The starting design is an 86-residue minibinder against a SUKH-4 immunity protein from a toxin-antitoxin system of the Streptomyces violaceusniger group.

Target: MFGEDFVRRVPEEHLGGGFSREVRRLLAEVGVPYGLGDMITISSRIVSEGLPTLAEVFGKYEKKAPAGISQLRRFGVLADSILCLNGKSGEVFLLLDEDSGETVLVNSSLDRFLNFLCLLEDARKRPLGGAGVPEDEQEAVLSRLEEIDPEAVDGSHLWRSVARAVL

Starting design: MSSEEEDEELDEKLEEWIERMDREFREFRQSTGRSGRKVFAPMYVEILKMYIKYGRAKSSEEKEKIFDEIIAMIDAFLDELERRRR

The two are predicted to dock like this:
């Protein structure tokens, strides 16, 4: 688990409307980590600017966000792809294609996404040297992730690929 | 052979290629002691994005096109692993 010194909290004045009570609690009170290795980066600007909608993000480049995703909130990247949050449901998505607006589910809720980051960070930090996490330990981590959010693990190969890349 | 049987063969071959990629990457990290994450993590994500598009393809023609692209991307991944094993 990440310690208090390794999370960012979004001040209430930067959240505005469009967030459920639980999502607001996670962002403002619990906090979000900086990311996961070189693979996932949570935007440092969420502290000073909040979480812009994709409509706002695309608007900065004089583009319209595709229908169906305009109200999702950008909060980071996985590699070069935008990580998005549905502020009301807490669902987390990865934007696969900016032109079509195609997404894939990352996690069924923000708290499960944060839990995945904690578990993977703990697992990847244990081994010394460059050999990485042994395969049996990787499978144990993936089984734990599936227990927490089966839709996220069984619905696509996203987290299996992320785990293989960071562990 | 029917379209369903051809699609099932493509699915099975794709899974074999992905399993091979994963195994070769792990062996590379174990044999060299290098993480490889800066080079290979972006390639993993791009292959994953194509794999998701493959699963969503609406025709066998589209499936075959995306399959070929994924295989080319995995081939490039494996070639880069071999290049770095020196």
């Amino acid at each position: 688990m990440f310690g208090e010194d390794f999370v960012r909290r979004v001040p209430e004045e930067h959240l505005g409307g469009g967030f459920s009570r639980e999502v607001r609690r996670l962002l403002a009170e619990v906090g979000v980590p900086y990311g996961l290795g070189d693979m996932i980066t949570i935007s440092s600007r969420i502290v000073s600017e909040g979480l812009p909608t994709l409509a706002e993000v695309f608007g900065k480049y004089e583009k319209k966000a595709p229908a169906g995703i305009s109200q999702l909130r950008r909060f980071g990247v996985l590699a070069d792809s935008i990580l998005c949050l549905n502020g009301k449901s807490g669902e987390v998505f990865l934007l696969l294609d900016e032109d079509s607006g195609e997404t894939v589910l990352v996690n069924s809720s923000l708290d499960r996404f944060l839990n995945f980051l904690c578990l993977l960070e703990d697992a990847r930090k244990r081994p010394l040297g460059g050999a990485g996490v042994p395969e049996d330990e990787q499978e144990a981590v993936l089984s734990r992730l599936e227990e927490i959010d089966p839709e996220a693990v069984d619905g696509s190969h996203l987290w299996r690929s992320v785990a293989r890349a960071v562990l | 052979m029917s379209s369903e049987e051809e699609d099932e063969e493509l699915d099975e071959k794709l899974e074999e290629w992905i399993e091979r990629m994963d195994r070769e990457f792990r062996e590379f990290r174990q044999s060299t002691g290098r993480s490889g994450r800066k080079v290979f993590a972006p390639m993993y994500v791009e292959i994953l994005k194509m794999y998701i598009k493959y699963g969503r393809a609406k025709s066998s023609e589209e499936k075959e096109k995306i399959f070929d692209e994924i295989i080319a991307m995995i081939d490039a991944f494996l070639d880069e692993l071999e290049r770095r094993r020196r």

The binder's first helix makes polar contacts around target Glu135, Gln138 and Arg164. Its second lies across hydrophobic target residues, including Met39, Leu78, Leu96 and Leu158, and reaches Glu102. All structures and outcomes here are computed, with no experiment to confirm them. Each variant is compared with the template, the best design so far. Substituted residues are always the binder's, and their contact partners the target's.

Problem: Val45 rests against Met39, Leu78 and Ala79, while Arg56 salt-bridges Glu102 and hydrogen-bonds to Thr103's backbone. What follows from valine 45 to leucine with arginine 56 to glutamate?

Solution: The variant ranks lower and cannot be placed reliably. Glutamate may repel Glu102, or leucine may crowd its patch.

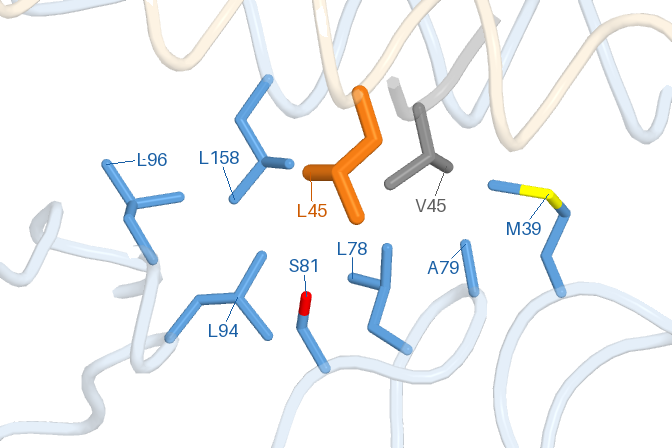
Valine 45 to leucine near target Met39, Leu78 and Ala79, with the old side chain gray, the new orange and the target blue. Here and below, any dashes link polar atoms that lie close in one sampled model; the discussion ignores those that don't recur across predictions.

Problem: Asp22 salt-bridges Arg164, and Tyr44 contacts Ser161. How do aspartate 22 to glutamate and tyrosine 44 to serine fare?

Solution: Predicted binding is weaker, with an uncertain pose. Glutamate keeps the charge, so losing the tyrosine ring is a plausible cause.

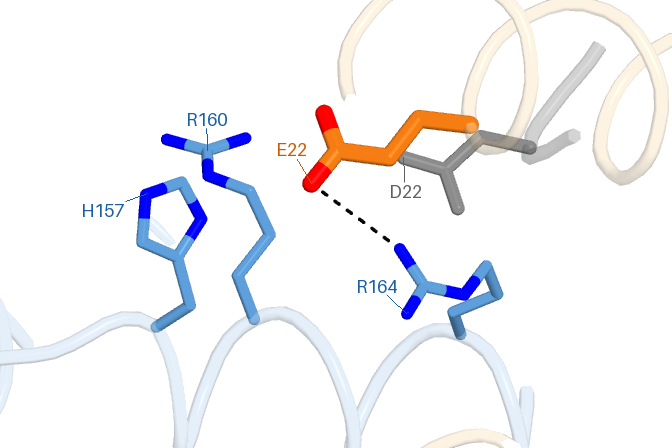
Aspartate 22 to glutamate near target His157, Arg160 and Arg164.

Problem: Glu15 grazes His157, Gln30 grazes Ala131, Arg37 holds Val166 near the like-charged Arg124, and Lys49 hydrogen-bonds to Ser81. What about glutamate 15 to glutamine, glutamine 30 to lysine, arginine 37 to tryptophan and lysine 49 to serine?

Solution: Predicted affinity decreases, and no dependable arrangement emerges. Losing the long, hydrogen-bonding side chains at 37 and 49 may matter.

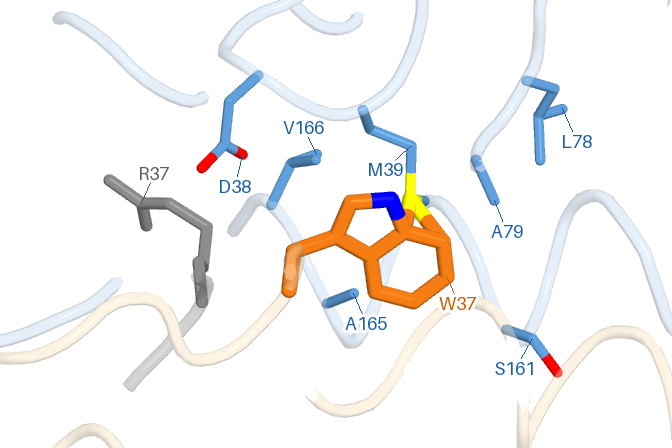
Arginine 37 to tryptophan near target Asp38, Met39 and Val166.

Problem: Phe25 brushes Arg164 and Ala165, as Gln30 does Ala131. What do phenylalanine 25 to tyrosine and glutamine 30 to lysine do?

Solution: The ranking is essentially unchanged. Tyr25 skims Ala165 and Lys30 leans on Ala131, contacts probably too peripheral to matter.

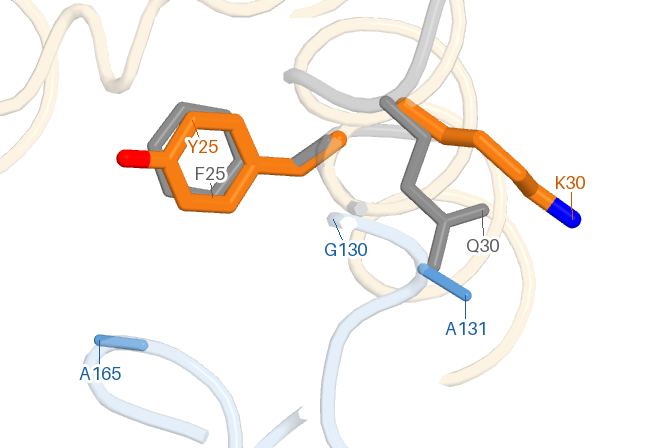
Phenylalanine 25 to tyrosine and glutamine 30 to lysine near target Ala131 and Ala165, with the old binder overlaid on the new pose.

Problem: Lys49 bonds to Ser81, and Arg56 to Glu102. What comes of lysine 49 to tyrosine with arginine 56 to histidine?

Solution: The predicted effect is negative, leaving the placement unresolved. Short, mostly neutral histidine is probably a poor partner for Glu102.

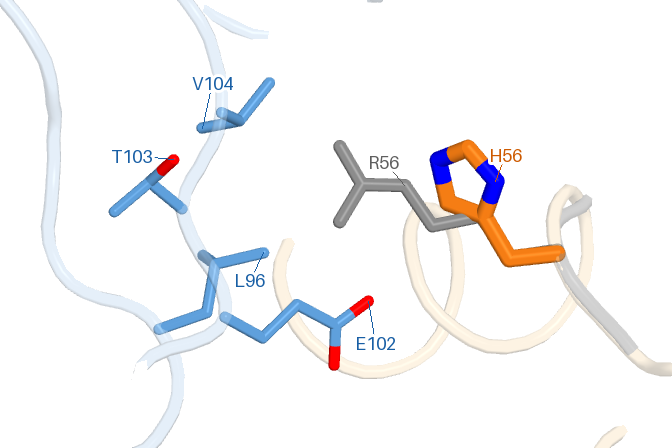
Arginine 56 to histidine near target Glu102 and Thr103, overlaid on the template's pose.

Problem: Asp22 pairs with Arg164, Lys38 skims Asp38, Leu48 contacts His157 and Leu158, and Tyr51 hydrogen-bonds to His157. How do aspartate 22 to glutamate, lysine 38 to histidine, leucine 48 to tyrosine and tyrosine 51 to leucine perform?

Solution: This variant is predicted to bind more weakly, without a trustworthy pose. Tyrosine may be too bulky at 48, though the cause is not isolated.

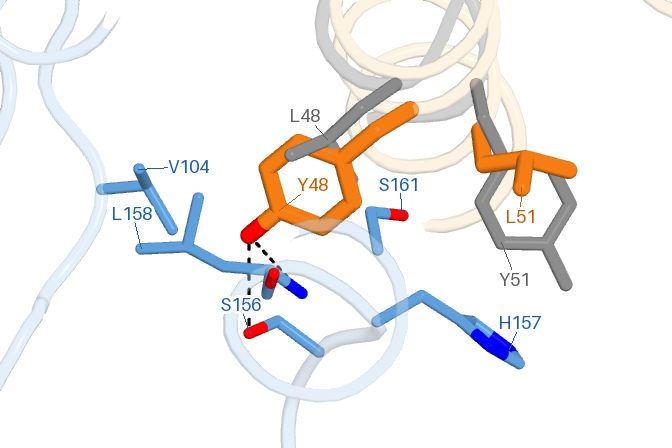
Leucine 48 to tyrosine and tyrosine 51 to leucine near target His157 and Leu158.

Problem: Glu15 lightly touches His157, and Arg56 engages Glu102. What happens with glutamate 15 to threonine and arginine 56 to glutamine?

Solution: The design ranks lower, its position unclear. Glutamine cannot form a salt bridge, which is the likelier loss.

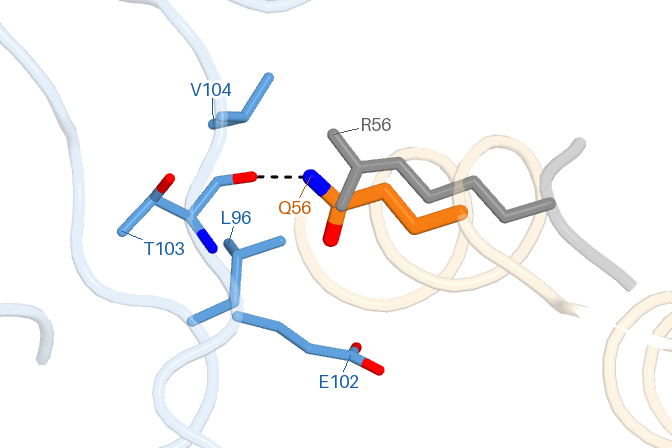
Arginine 56 to glutamine near target Glu102 and Thr103.

Problem: Arg26 contacts Glu135 and hydrogen-bonds to Val133's backbone and Gln138. Glu15, Lys49 and Arg56 meet His157, Ser81 and Glu102. What about glutamate 15 to threonine, arginine 26 to tyrosine, lysine 49 to glycine and arginine 56 to isoleucine?

Solution: Predicted affinity decreases, with no settled pose. The polar links at 49 and 56 are presumably lost, and glycine may loosen the helix.

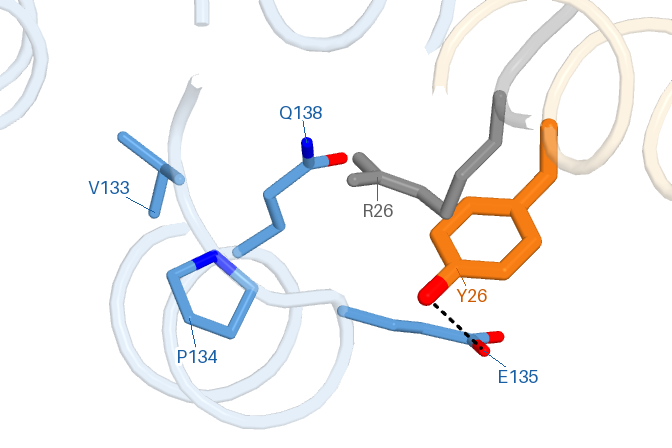
Arginine 26 to tyrosine near target Val133, Glu135 and Gln138.

Problem: Ile52 sits against Leu96 and Val104, while Asp22, Arg37 and Arg56 hold Arg164, Val166 and Glu102. What results from aspartate 22 to tyrosine, arginine 37 to tryptophan, isoleucine 52 to phenylalanine and arginine 56 to glutamine?

Solution: Predicted binding is weaker, and the complex is poorly defined. The rings may crowd the interface, and position 56 again loses its charge.

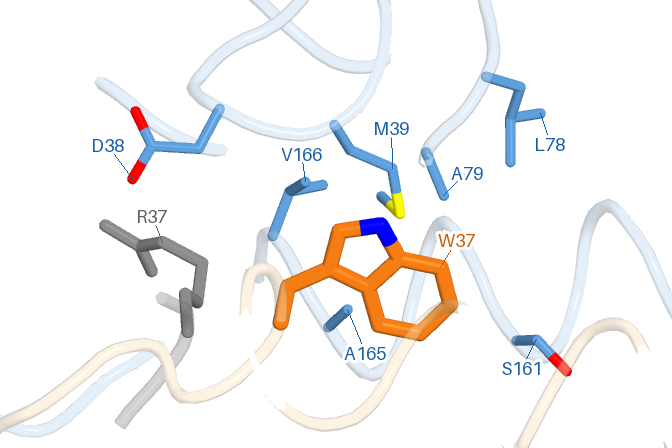
Arginine 37 to tryptophan near target Met39, Ala165 and Val166.

Problem: Asp22 faces Arg164, and Ile52 covers Leu96 and Val104. How do aspartate 22 to glutamate and isoleucine 52 to leucine compare?

Solution: The variant ranks lower and has no reliable placement. Both substitutions preserve chemistry, so shape may matter, perhaps isoleucine's branching close to the backbone.

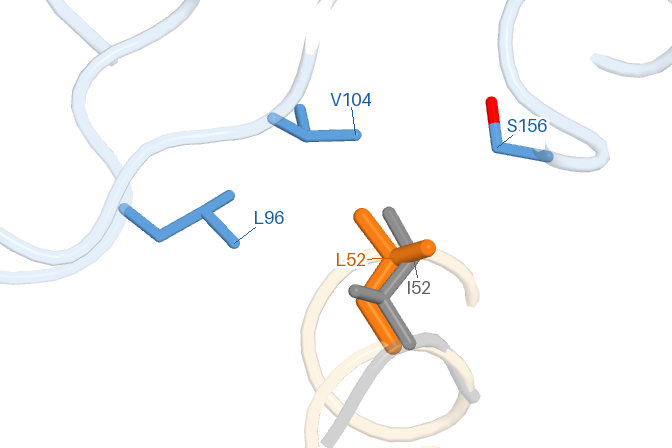
Isoleucine 52 to leucine near target Leu96 and Val104.

Problem: Asp22, Arg26, Lys49 and Arg56 bond to Arg164, Gln138, Ser81 and Glu102. What follows from aspartate 22 to serine, arginine 26 to lysine, lysine 49 to leucine and arginine 56 to leucine?

Solution: The predicted effect is negative, and the pose is doubtful. Leucine side chains cannot hydrogen-bond, which probably costs the links to Ser81 and Glu102.

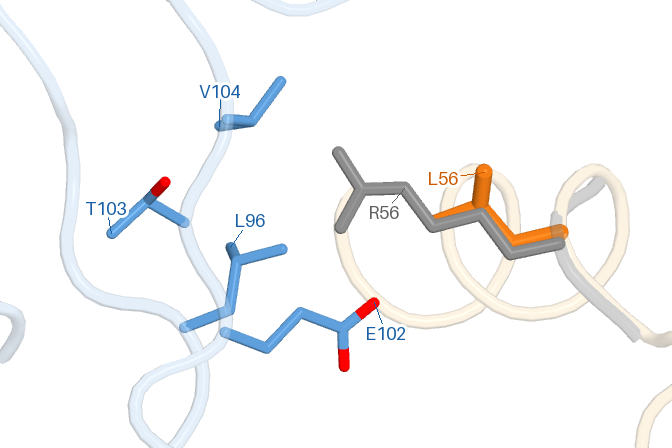
Arginine 56 to leucine near target Glu102 and Thr103, overlaid on the template's pose.

Problem: Asp22 salt-bridges Arg164, and Gly55 has no consistent partner. What do aspartate 22 to alanine and glycine 55 to glutamine bring?

Solution: Predicted binding is far stronger, and this becomes the template. Ala22 only brushes Arg164, and Gln55 His157. Elsewhere, binder Pro42 meets Asp80 and Tyr44 bonds to Ser161's backbone, while other contacts lapse. These shifts hardly explain the gain; both new residues favor helices and may steady the binder.

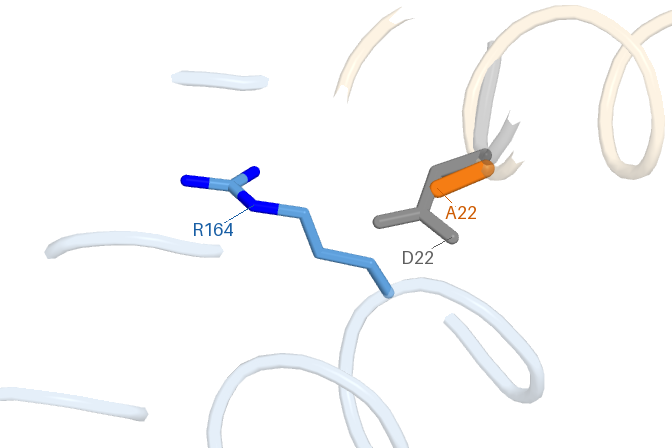
Aspartate 22 to alanine beside target Arg164, with the old binder overlaid on the new pose.

Problem: Glu46 grazes Ser81, while Lys49 bonds to it and presses against both it and Leu96. What about glutamate 46 to asparagine with lysine 49 to arginine?

Solution: Predicted affinity decreases sharply. Asn46 loses contact, and Arg49 keeps the hydrogen bond and Leu96 but no longer lies against Ser81. Such small differences leave the drop largely unexplained.

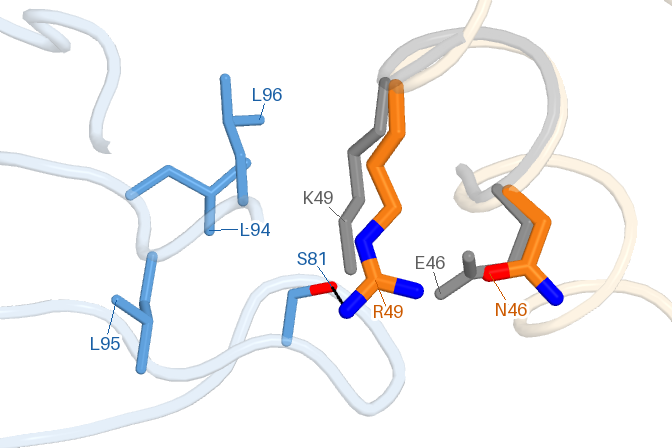
Glutamate 46 to asparagine and lysine 49 to arginine near target Ser81 and Leu96.

Problem: Arg29 hydrogen-bonds to Ala165's backbone, and Ala41 skims Met39 and Ala79. How do arginine 29 to glutamate and alanine 41 to tryptophan fare?

Solution: Predicted binding stays about level. Trp41 bonds to Met39's backbone and nestles among Met39, Leu78, Ala79, Val162, Ala165 and Val166, while Glu29 disengages. Gain and loss may cancel.

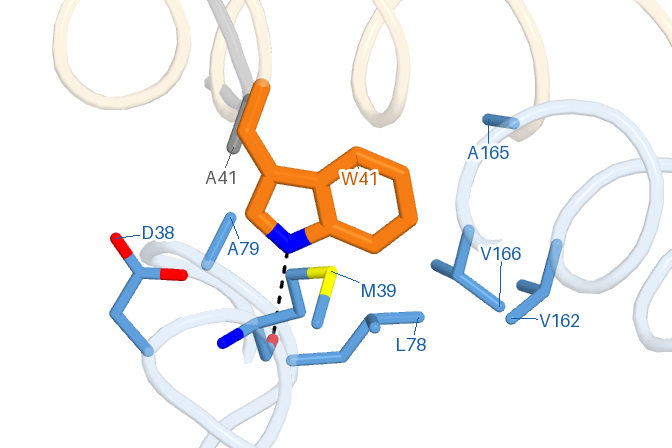
Alanine 41 to tryptophan among target Met39, Leu78, Val162 and Val166.

Problem: Tyr51 rests on His157, which Gln55 just reaches. What comes of tyrosine 51 to isoleucine and glutamine 55 to tyrosine?

Solution: The variant ranks about the same, so the template stays. Both new residues lie against His157, suggesting that it accepts different nonpolar surfaces.

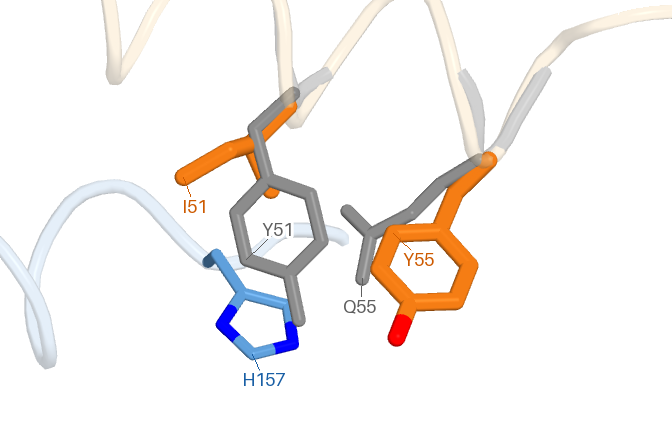
Tyrosine 51 to isoleucine and glutamine 55 to tyrosine beside target His157.

Problem: Gln30 bonds to Ala131's backbone, Glu46 grazes Ser81, and Lys53 and Arg56 salt-bridge Asp97 and Glu102. What about glutamine 30 to lysine, glutamate 46 to arginine, lysine 53 to histidine and arginine 56 to lysine?

Solution: The predicted effect is neutral. Lys30 keeps the backbone bond, Arg46 disengages and His53 loses Asp97. Lys56 gives up Thr103 but still pairs with Glu102, suggesting that charge matters most there.

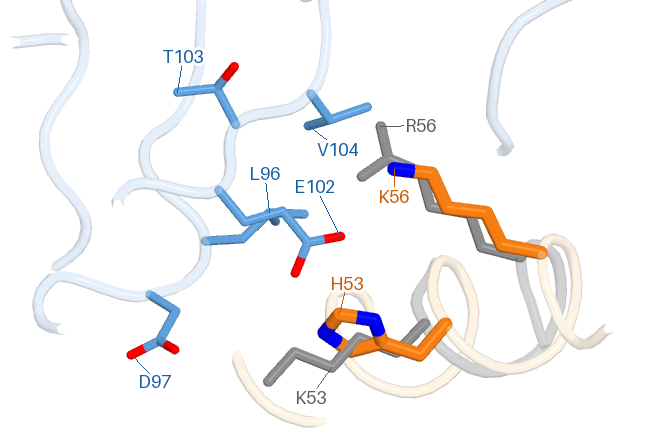
Lysine 53 to histidine and arginine 56 to lysine near target Asp97 and Glu102.

Problem: Glu15 has no stable partner, Arg26 bonds to Val133's backbone, Ala41 skims Met39 and Ala79, and Ile52 contacts Leu96, Val104 and His157. What follows from glutamate 15 to alanine, arginine 26 to glutamine, alanine 41 to asparagine and isoleucine 52 to valine?

Solution: The variant is predicted to bind more tightly and becomes the template. Gln26 hydrogen-bonds to Gln138 and Arg164's backbone, while Asn41 bonds to Asp38 and leans on Met39. Val52 keeps Leu96 and Val104, and Ala15 remains unengaged. Binder Arg29 gains a salt bridge to Asp38. The new polar links plausibly help, though no substitution is isolated.

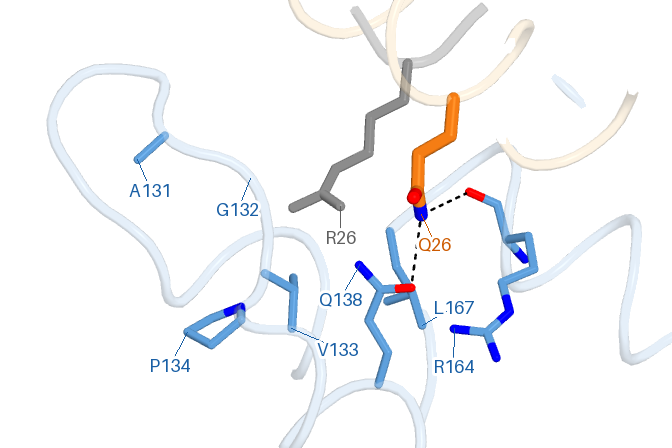
Arginine 26 to glutamine near target Val133, Gln138 and Arg164.

This design is the overall best, ranking far higher than the start with a confidently modelled interface. It carries Ala15, Ala22, Gln26, Asn41, Val52 and Gln55.

Final design: MSSEEEDEELDEKLAEWIERMAREFQEFRQSTGRSGRKVFNPMYVEILKMYVKYQRAKSSEEKEKIFDEIIAMIDAFLDELERRRR

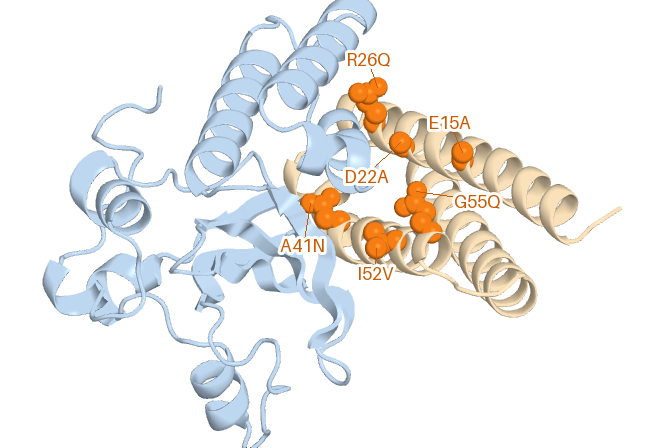
The final complex, with the target pale blue, the binder pale orange and the substituted side chains as orange spheres.

The predictions favor a nonpolar strip on the binder's second helix: Val45 on target Leu78 and Ala79, Leu48 on Leu158, and valine or isoleucine at 52 on Leu96 and Val104. Binder Tyr44 and Tyr51 flank it, covering target Ser161 and His157.

Around that strip, they favor binder Lys49 toward target Ser81, a positive charge at 56 toward Glu102, and amides at 26 and 41 toward Gln138 and Asp38. Binder Arg29 and Arg37 also pair with that aspartate. Alanine at 22 with glutamine at 55 accompanies the largest gain.

They argue against removing the charge at binder position 56, replacing Lys49, or putting bulkier residues at 45, 48 and 52, although each of these changes comes only in combination with others.